Substitutions in a nanobody against type III pantothenate kinase

The target is type III pantothenate kinase from Spirochaetota: MILTVDVGNSNIVVGLWNEKGLQHRWRIHTVIKKTEDEYGTIFKSLLIDEKVEITHITAACLSSVVPPLTGPFTVMLERLVGKRPIVLGPEVYEKLPITVLNPYEIGSDLVADALAAYELAGGAALVVDFGTALTFTAIDGKGVIQGVSIAPGLNTAVLALSRDTAQLPPVDLAIPPAPYGKNTVHAIQAGIVYGYTGLVEYLVEKISQSLGEPLQVIGTGGLCRVISPLTTVFTSINPDLTLYGLKRVAEIVTSTSP

The starting nanobody, numbered sequentially along its chain: EVQLAESGGGLVEPGGSLRLSCAASGRTLSLYIMGWGRQAPGKQRELVATILPSGSTYYVDSVKGRFTISRDNAKNTVYLQMNSLKPEDTAVYYCNAFESENGEFEWRSWGQGTQVTVSS

This is the structural model for those sequences.
Amino acid sequence: MILTVDVGNSNIVVGLWNEKGLQHRWRIHTVIKKTEDEYGTIFKSLLIDEKVEITHITAACLSSVVPPLTGPFTVMLERLVGKRPIVLGPEVYEKLPITVLNPYEIGSDLVADALAAYELAGGAALVVDFGTALTFTAIDGKGVIQGVSIAPGLNTAVLALSRDTAQLPPVDLAIPPAPYGKNTVHAIQAGIVYGYTGLVEYLVEKISQSLGEPLQVIGTGGLCRVISPLTTVFTSINPDLTLYGLKRVAEIVTSTSP
Amino acid sequence: EVQLAESGGGLVEPGGSLRLSCAASGRTLSLYIMGWGRQAPGKQRELVATILPSGSTYYVDSVKGRFTISRDNAKNTVYLQMNSLKPEDTAVYYCNAFESENGEFEWRSWGQGTQVTVSS
Repeated sequence: MILTVDVGNSNIVVGLWNEKGLQHRWRIHTVIKKTEDEYGTIFKSLLIDEKVEITHITAACLSSVVPPLTGPFTVMLERLVGKRPIVLGPEVYEKLPITVLNPYEIGSDLVADALAAYELAGGAALVVDFGTALTFTAIDGKGVIQGVSIAPGLNTAVLALSRDTAQLPPVDLAIPPAPYGKNTVHAIQAGIVYGYTGLVEYLVEKISQSLGEPLQVIGTGGLCRVISPLTTVFTSINPDLTLYGLKRVAEIVTSTSP
Repeated sequence: EVQLAESGGGLVEPGGSLRLSCAASGRTLSLYIMGWGRQAPGKQRELVATILPSGSTYYVDSVKGRFTISRDNAKNTVYLQMNSLKPEDTAVYYCNAFESENGEFEWRSWGQGTQVTVSS
């Protein structure tokens, strides 16, 4: 089995893969101050709860966009699995069947997304990732990551509206009854949900025009479901896209026999 | 894997009505976001109507008040009632199934399409 770990700014997402696909998925909150021992205890507990035999884990792949946690997670995963994890970064990118033009600037999670999307699409792809930020990662039919567009994520946008008022109610991101609201909750929902639907559709259109080739549009991230009923722009939705990319990195790197 | 089959298209005069049907097999539709898209010659496919598992509906402005999407979960079927048809409604209409409530990975499924022609 392959253990995949995506350390993001808000969440750490963990997947366990075998030949049949993703067997277990976990999400925990990112806490920068936790030690490798604290995370090690958490990971052991997650595996024990699902009755996973740790000796069946033959490889681990780590993507971290949180520099203080990269070292602790590398150490923790090595202790857990009994060998050094593959840490996705510039040296590893050279082994992948894609081209990373800015290897020291692009987040490793976006590289994993691009690899996954390129392989799943069998060609040019655009990843729309509804995370803390809303990101658009374009990879062309030759496997070259052409670039990234970044906007505030849906929750980030809601929080930005509420910072200047003490009295805003909690706002769940859901499709409101109309594209305008008769109360504050519906007004915020309308502006964010319908507005971001338009933002996504327009950027997908412009990026598609810029690449000049047919494009598979893959949505990911938990908030993709909020706007997917309002648009046909997504060719598919894959909530596990980043973890699938990390599994593929591990398979490619650990291939010792041609 | 869901398979979708549209029916009910045809030729109609302006102001007329048609009812499109989309029968599904392979999976239970009650868990899916279902919808209708259309594609006129030389244009991109556009959203027409969506119905959620909850029964909530959405319509593009150009058809709002004229078209009604509904589902019959017992028959595993989605309908589009089209009233007050206009020549600009002429297109191939496609049923689609997208994203189950359980969040599993799926490509958006489309039917083969049914032609609707509104004579001018």

All structures and binding changes here are computed predictions, not measurements.

Would an F98L/F105Y mutant outdo the starting design? Both positions are in CDR3, where Phe98 packs against the target's Ser228, Phe234, Ser236 and Ile237, and Phe105 against Ser236 and Asn238.

Prediction: Probably not; it falls short, with no reliable binding pose. One ring is lost and the other gains a hydroxyl, but their effects cannot be separated.

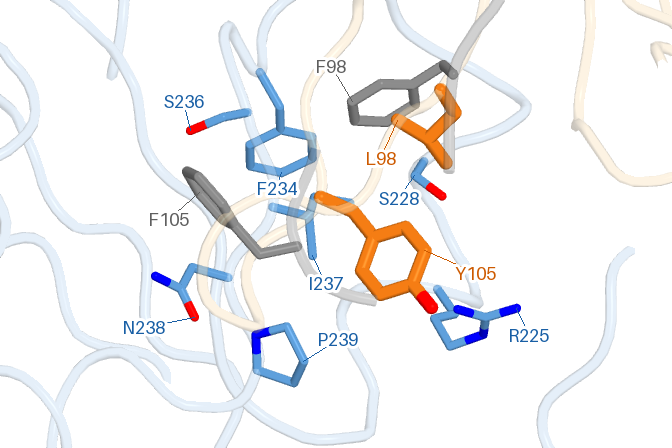
F98L/F105Y overlaid on the earlier pose near target Ser236, Ile237 and Asn238, with old side chains gray, new ones orange and target residues blue. Throughout, dashed lines are the polar contacts of just the one model drawn; the description keeps to bonds found in a majority of the models.

Is S100N/R108K worth making? In CDR3, Ser100 grazes the target's Arg225. Arg108 hydrogen-bonds to the target backbone at Thr231 and Phe234, packs against Thr232, and pairs backbone to backbone with Thr235.

Prediction: Probably not; binding is expected to fall, and the pose is uncertain. Lysine keeps the charge but may not bridge several backbone groups as arginine does. Asn100 could also be responsible.

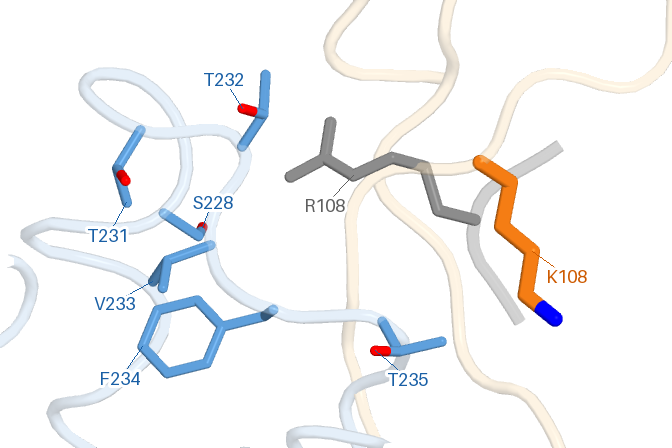
R108K overlaid on the earlier pose near target Thr231, Thr232, Phe234 and Thr235.

Is the nanobody improved by S100G alone, which removes the serine side chain beside the target's Arg225?

Prediction: It appears not; modelled binding worsens and no dependable pose emerges. So light a contact hardly explains this, though serine may help shape the loop.

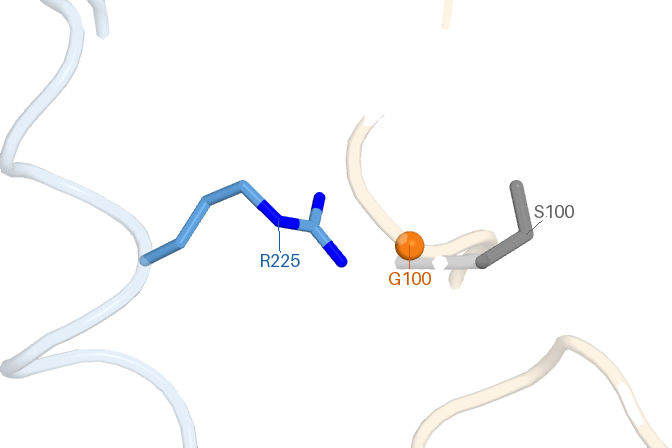
S100G beside target Arg225.

Will the target be bound less tightly after Y58S/G103R/F105L/R108G? Tyr58 in CDR2 brushes the target's Pro229 and Leu230, and Gly103 in CDR3 has no steady contact. Phe105 lies against target Ser236 and Asn238, while Arg108 grips the backbone.

Prediction: Yes, less tightly, and without a convincing pose. Losing the arginine's hydrogen bonds is a plausible cause, but any of the four changes could contribute.

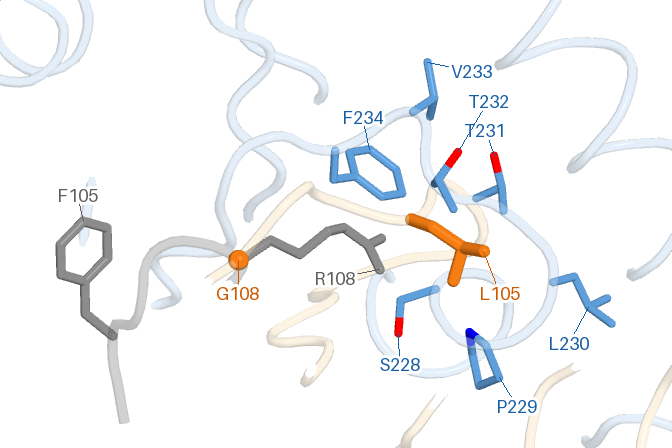
R108G and F105L overlaid on the earlier pose, with target residues Ser228 through Phe234.

If L29I were built, would it beat the starting design? Leu29, in CDR1, makes no lasting contact with the target.

Prediction: Most likely, yes, and this mutant becomes the current lead. Ile29 also stays off the target, but the binder's Trp107 gains packing against target Ile218. The benefit is presumably indirect, perhaps through loop positioning.

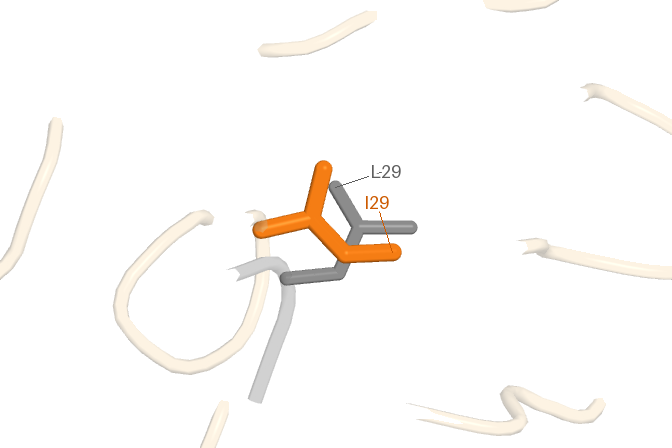
L29I, with no target residue close enough to show.

Is E106L worthwhile? Glu106 in CDR3 only skims the target's Ser236 and Ile237.

Prediction: Probably not; computed binding drops sharply, and the binder cannot be placed with confidence. The glutamate's slight contacts do not explain this. Leucine may fit poorly into the loop as it stands.

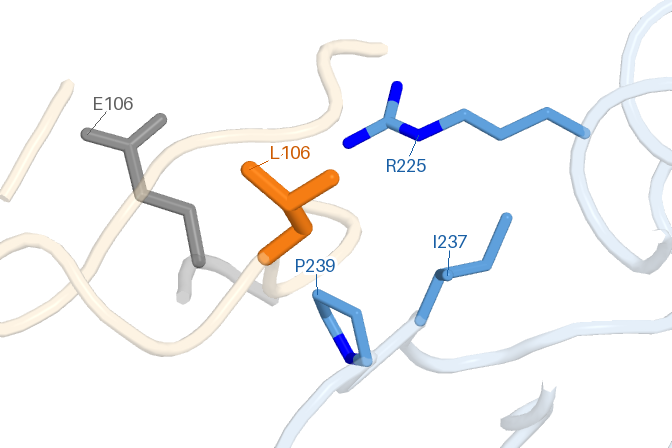
E106L near target Arg225, Ile237 and Pro239.

Does G103D/W107I improve the current lead? Gly103 now lightly touches the target's Arg225 and Pro239. Trp107, also in CDR3, spreads across target Leu120, Ala121, Gln216, Ile218, Thr235 and Ser236.

Prediction: It appears not; modelled binding is far worse, with no reliable pose. Isoleucine covers less surface than tryptophan, and aspartate may restrict a turn that glycine allows. Either could matter.

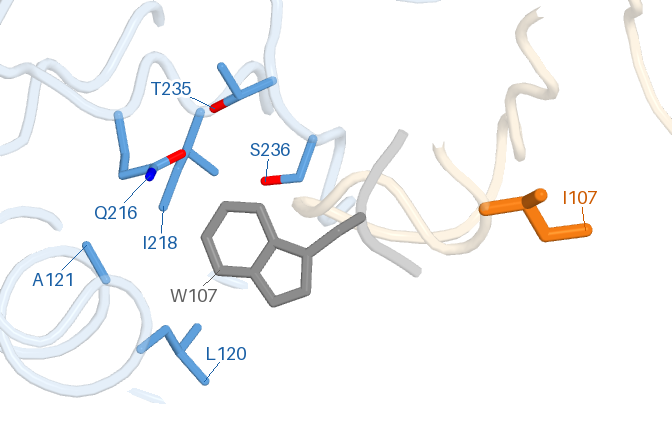
W107I overlaid on the earlier pose near target Leu120, Ala121, Ile218 and Ser236.

Will E104G/F105V/E106L/W107I loosen binding? In this run of CDR3, Glu104 has no steady contact, and Phe105 packs against the target's Leu120, Ser236 and Asn238. Glu106 skims target Ser236 and Ile237, and Trp107 covers its broad patch.

Prediction: No, binding tightens, and all four are carried forward. The Gly104 backbone hydrogen-bonds to target Arg225, Val105 packs against Asn238, and Ile107 just reaches Thr235 and Ser236. Leu106 packs against target Arg225 and Ile237 and forms a backbone-to-backbone hydrogen bond with the latter.

E106L and W107I both appeared in losing mutants, so context matters. Together, the four changes may let the loop lie closer along the target's strand, although none can claim the gain alone.

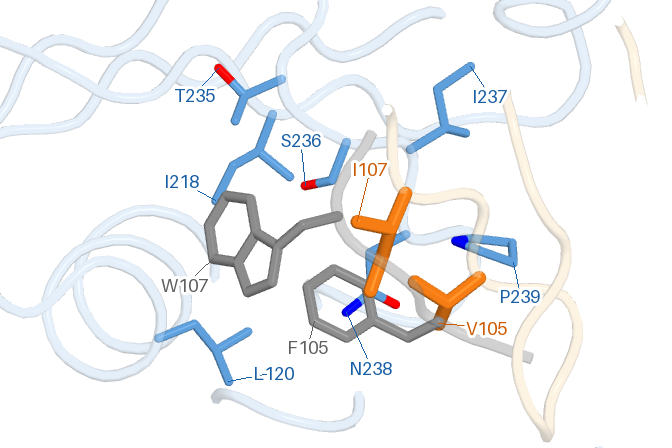
W107I and F105V beside target Thr235, Ser236, Ile237 and Asn238.

Would I33D/S54D surpass the current lead? Ile33 in CDR1 grazes the target's Ser228, while Ser54 in CDR2 has no persistent contact.

Prediction: Most likely, yes, and both are kept. Asp33 forms a salt bridge with target Arg225, whereas Asp54 stays clear of the target. The charge pairing is the likelier explanation, but it is not tested separately.

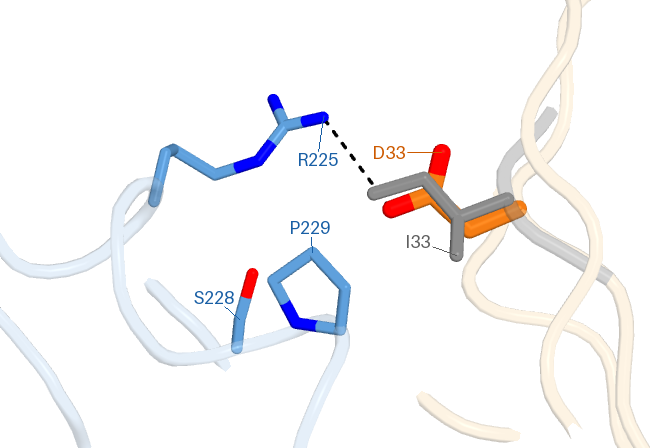
I33D near target Arg225, Ser228 and Pro229.

Is F98W worth making? In the current lead, Phe98 rests against the target's Ser236 and Ile237.

Prediction: Probably not; binding is expected to weaken. Trp98 keeps those contacts and adds target Phe234 and Thr235, so more contact need not be better. Its bulk may crowd the loop's pairing with the strand.

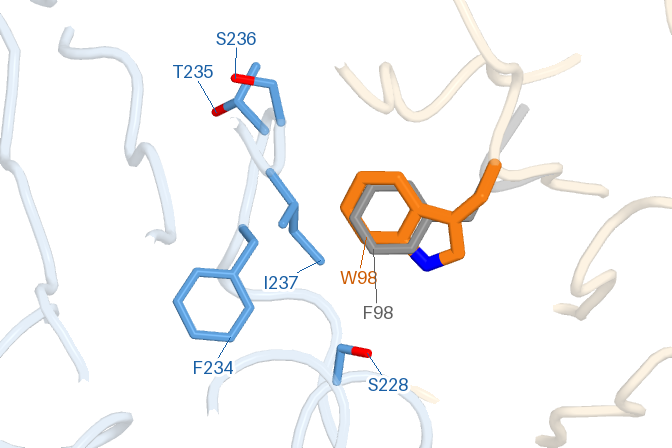
F98W beside target Phe234, Thr235, Ser236 and Ile237.

Is the binder improved by L52F? Leu52 in CDR2 packs against the target's Pro229.

Prediction: It appears not; computed binding is much worse and the pose becomes uncertain. Aromatic rings often pack well on proline, but this site may have room only for something smaller.

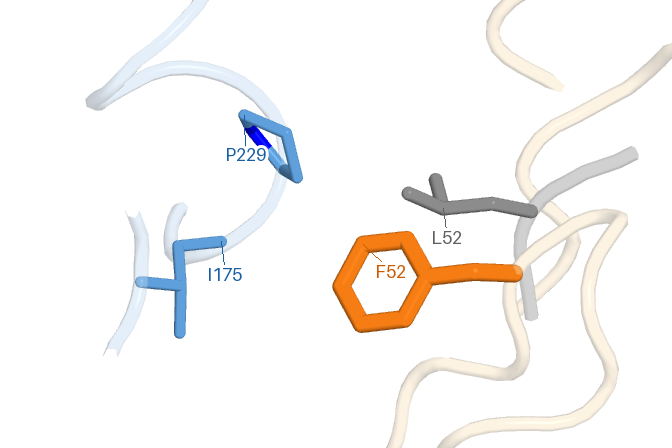
L52F near target Ile175 and Pro229.

Will the target be held less tightly after F98L alone, replacing the ring that lies against its Ser236 and Ile237?

Prediction: No, more tightly, making this the current lead. Leu98 only brushes target Ile237, but the binder's Arg108 gains a hydrogen bond to the Thr232 backbone. Less bulk may let the loop settle, consistent with the tryptophan result. The earlier loss with F98L involved F105Y and a different CDR3.

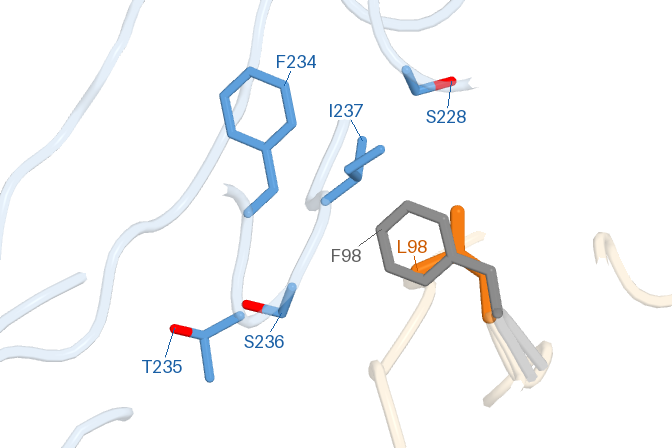
F98L near target Ser228, Phe234 and Ile237.

Would a T57A mutant beat the current lead? Thr57 in CDR2 has no steady contact with the target.

Prediction: Probably not; they come out about even, so the lead is unchanged. Ala57 makes no lasting contact either, suggesting that this side chain contributes little.

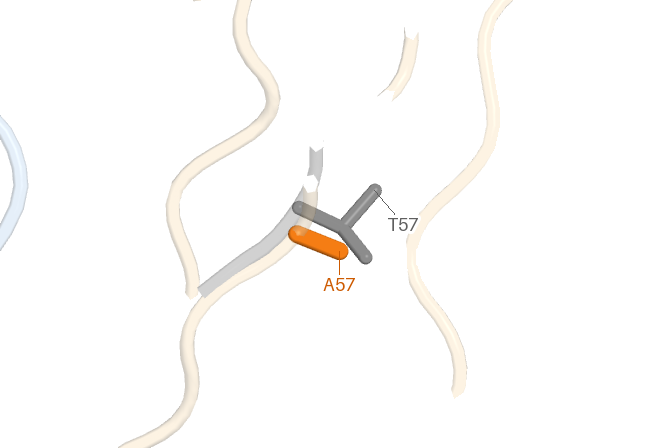
T57A, with no target residue near enough to draw.

Is Y32M worth a try? Tyr32 in CDR1 does not consistently touch the target.

Prediction: Not for binding; little change is expected, and Tyr32 stays. Met32 is likewise out of contact. The binder's Arg108 loses its hydrogen bond to target Thr232, so that bond alone probably does not explain the gain from F98L.

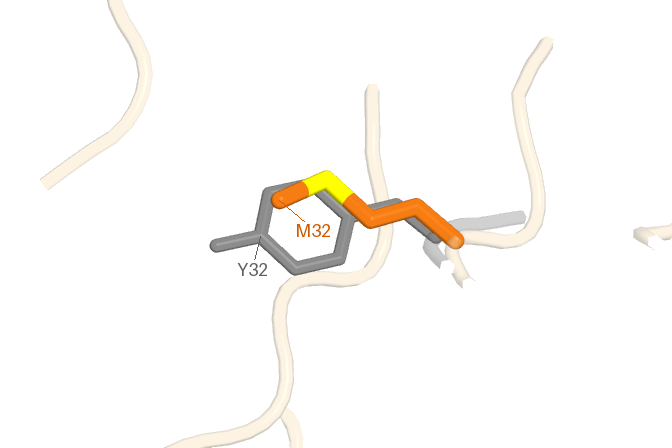
Y32M, with no target residue within drawing range.

Does D33I/G103D/V105Y/I107T improve the binder? Asp33 pairs with the target's Arg225, and Val105 packs against Asn238. Gly103 grazes target Pro239 and Asp240, while Ile107 grazes Thr235 and Ser236.

Prediction: It appears not; modelled binding falls steeply, with no trustworthy pose. The salt bridge is removed, Asp103 might repel target Asp240, and Tyr105 adds bulk, but the blame cannot be assigned.

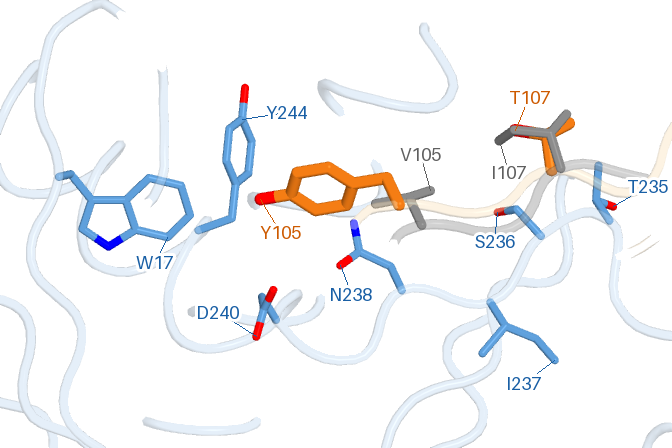
V105Y and I107T near target Thr235, Ser236, Asn238 and Asp240.

The best design overall carries L29I/I33D/S54D/F98L/E104G/F105V/E106L/W107I. It is predicted to bind far better than the start, with a confidently modelled interface.

Its sequence is: EVQLAESGGGLVEPGGSLRLSCAASGRTISLYDMGWGRQAPGKQRELVATILPDGSTYYVDSVKGRFTISRDNAKNTVYLQMNSLKPEDTAVYYCNALESENGGVLIRSWGQGTQVTVSS

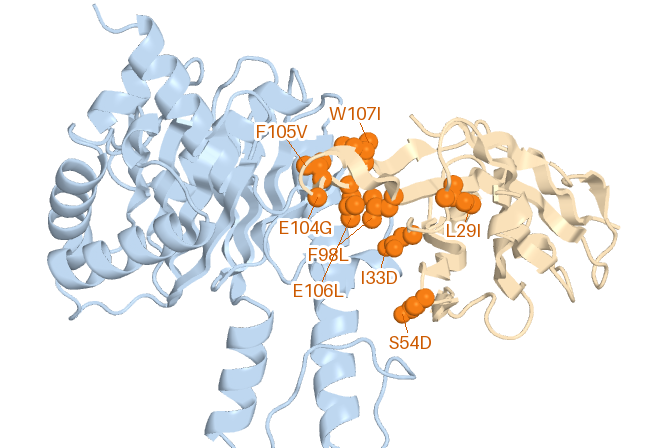
The final complex, with the target pale blue, the binder pale orange and the substituted side chains as orange spheres.

The predictions favor a CDR3 that hydrogen-bonds to the target's backbone from Thr231 to Ile237. Arg108 supplies most of these bonds, and Leu106 adds one while packing against target Arg225 and Ile237. Val105 covers target Asn238, and an acidic residue at binder position 33 complements Arg225.

Around the target's Pro229, the predictions favor retaining Thr50, which hydrogen-bonds to its backbone, with Leu52 and Tyr58 for packing. Framework Leu47 and Trp110 offer hydrophobic surface to target Thr232, Leu47 also covers Leu230, and Gln44 meets Glu205.

The predictions disfavor extra bulk at binder positions 52 and 98, glycine at 100, and Leu106 without the accompanying loop changes. Every mutant replacing Gly103 or Arg108 also fares worse, though always alongside other substitutions, so keeping both is the cautious choice.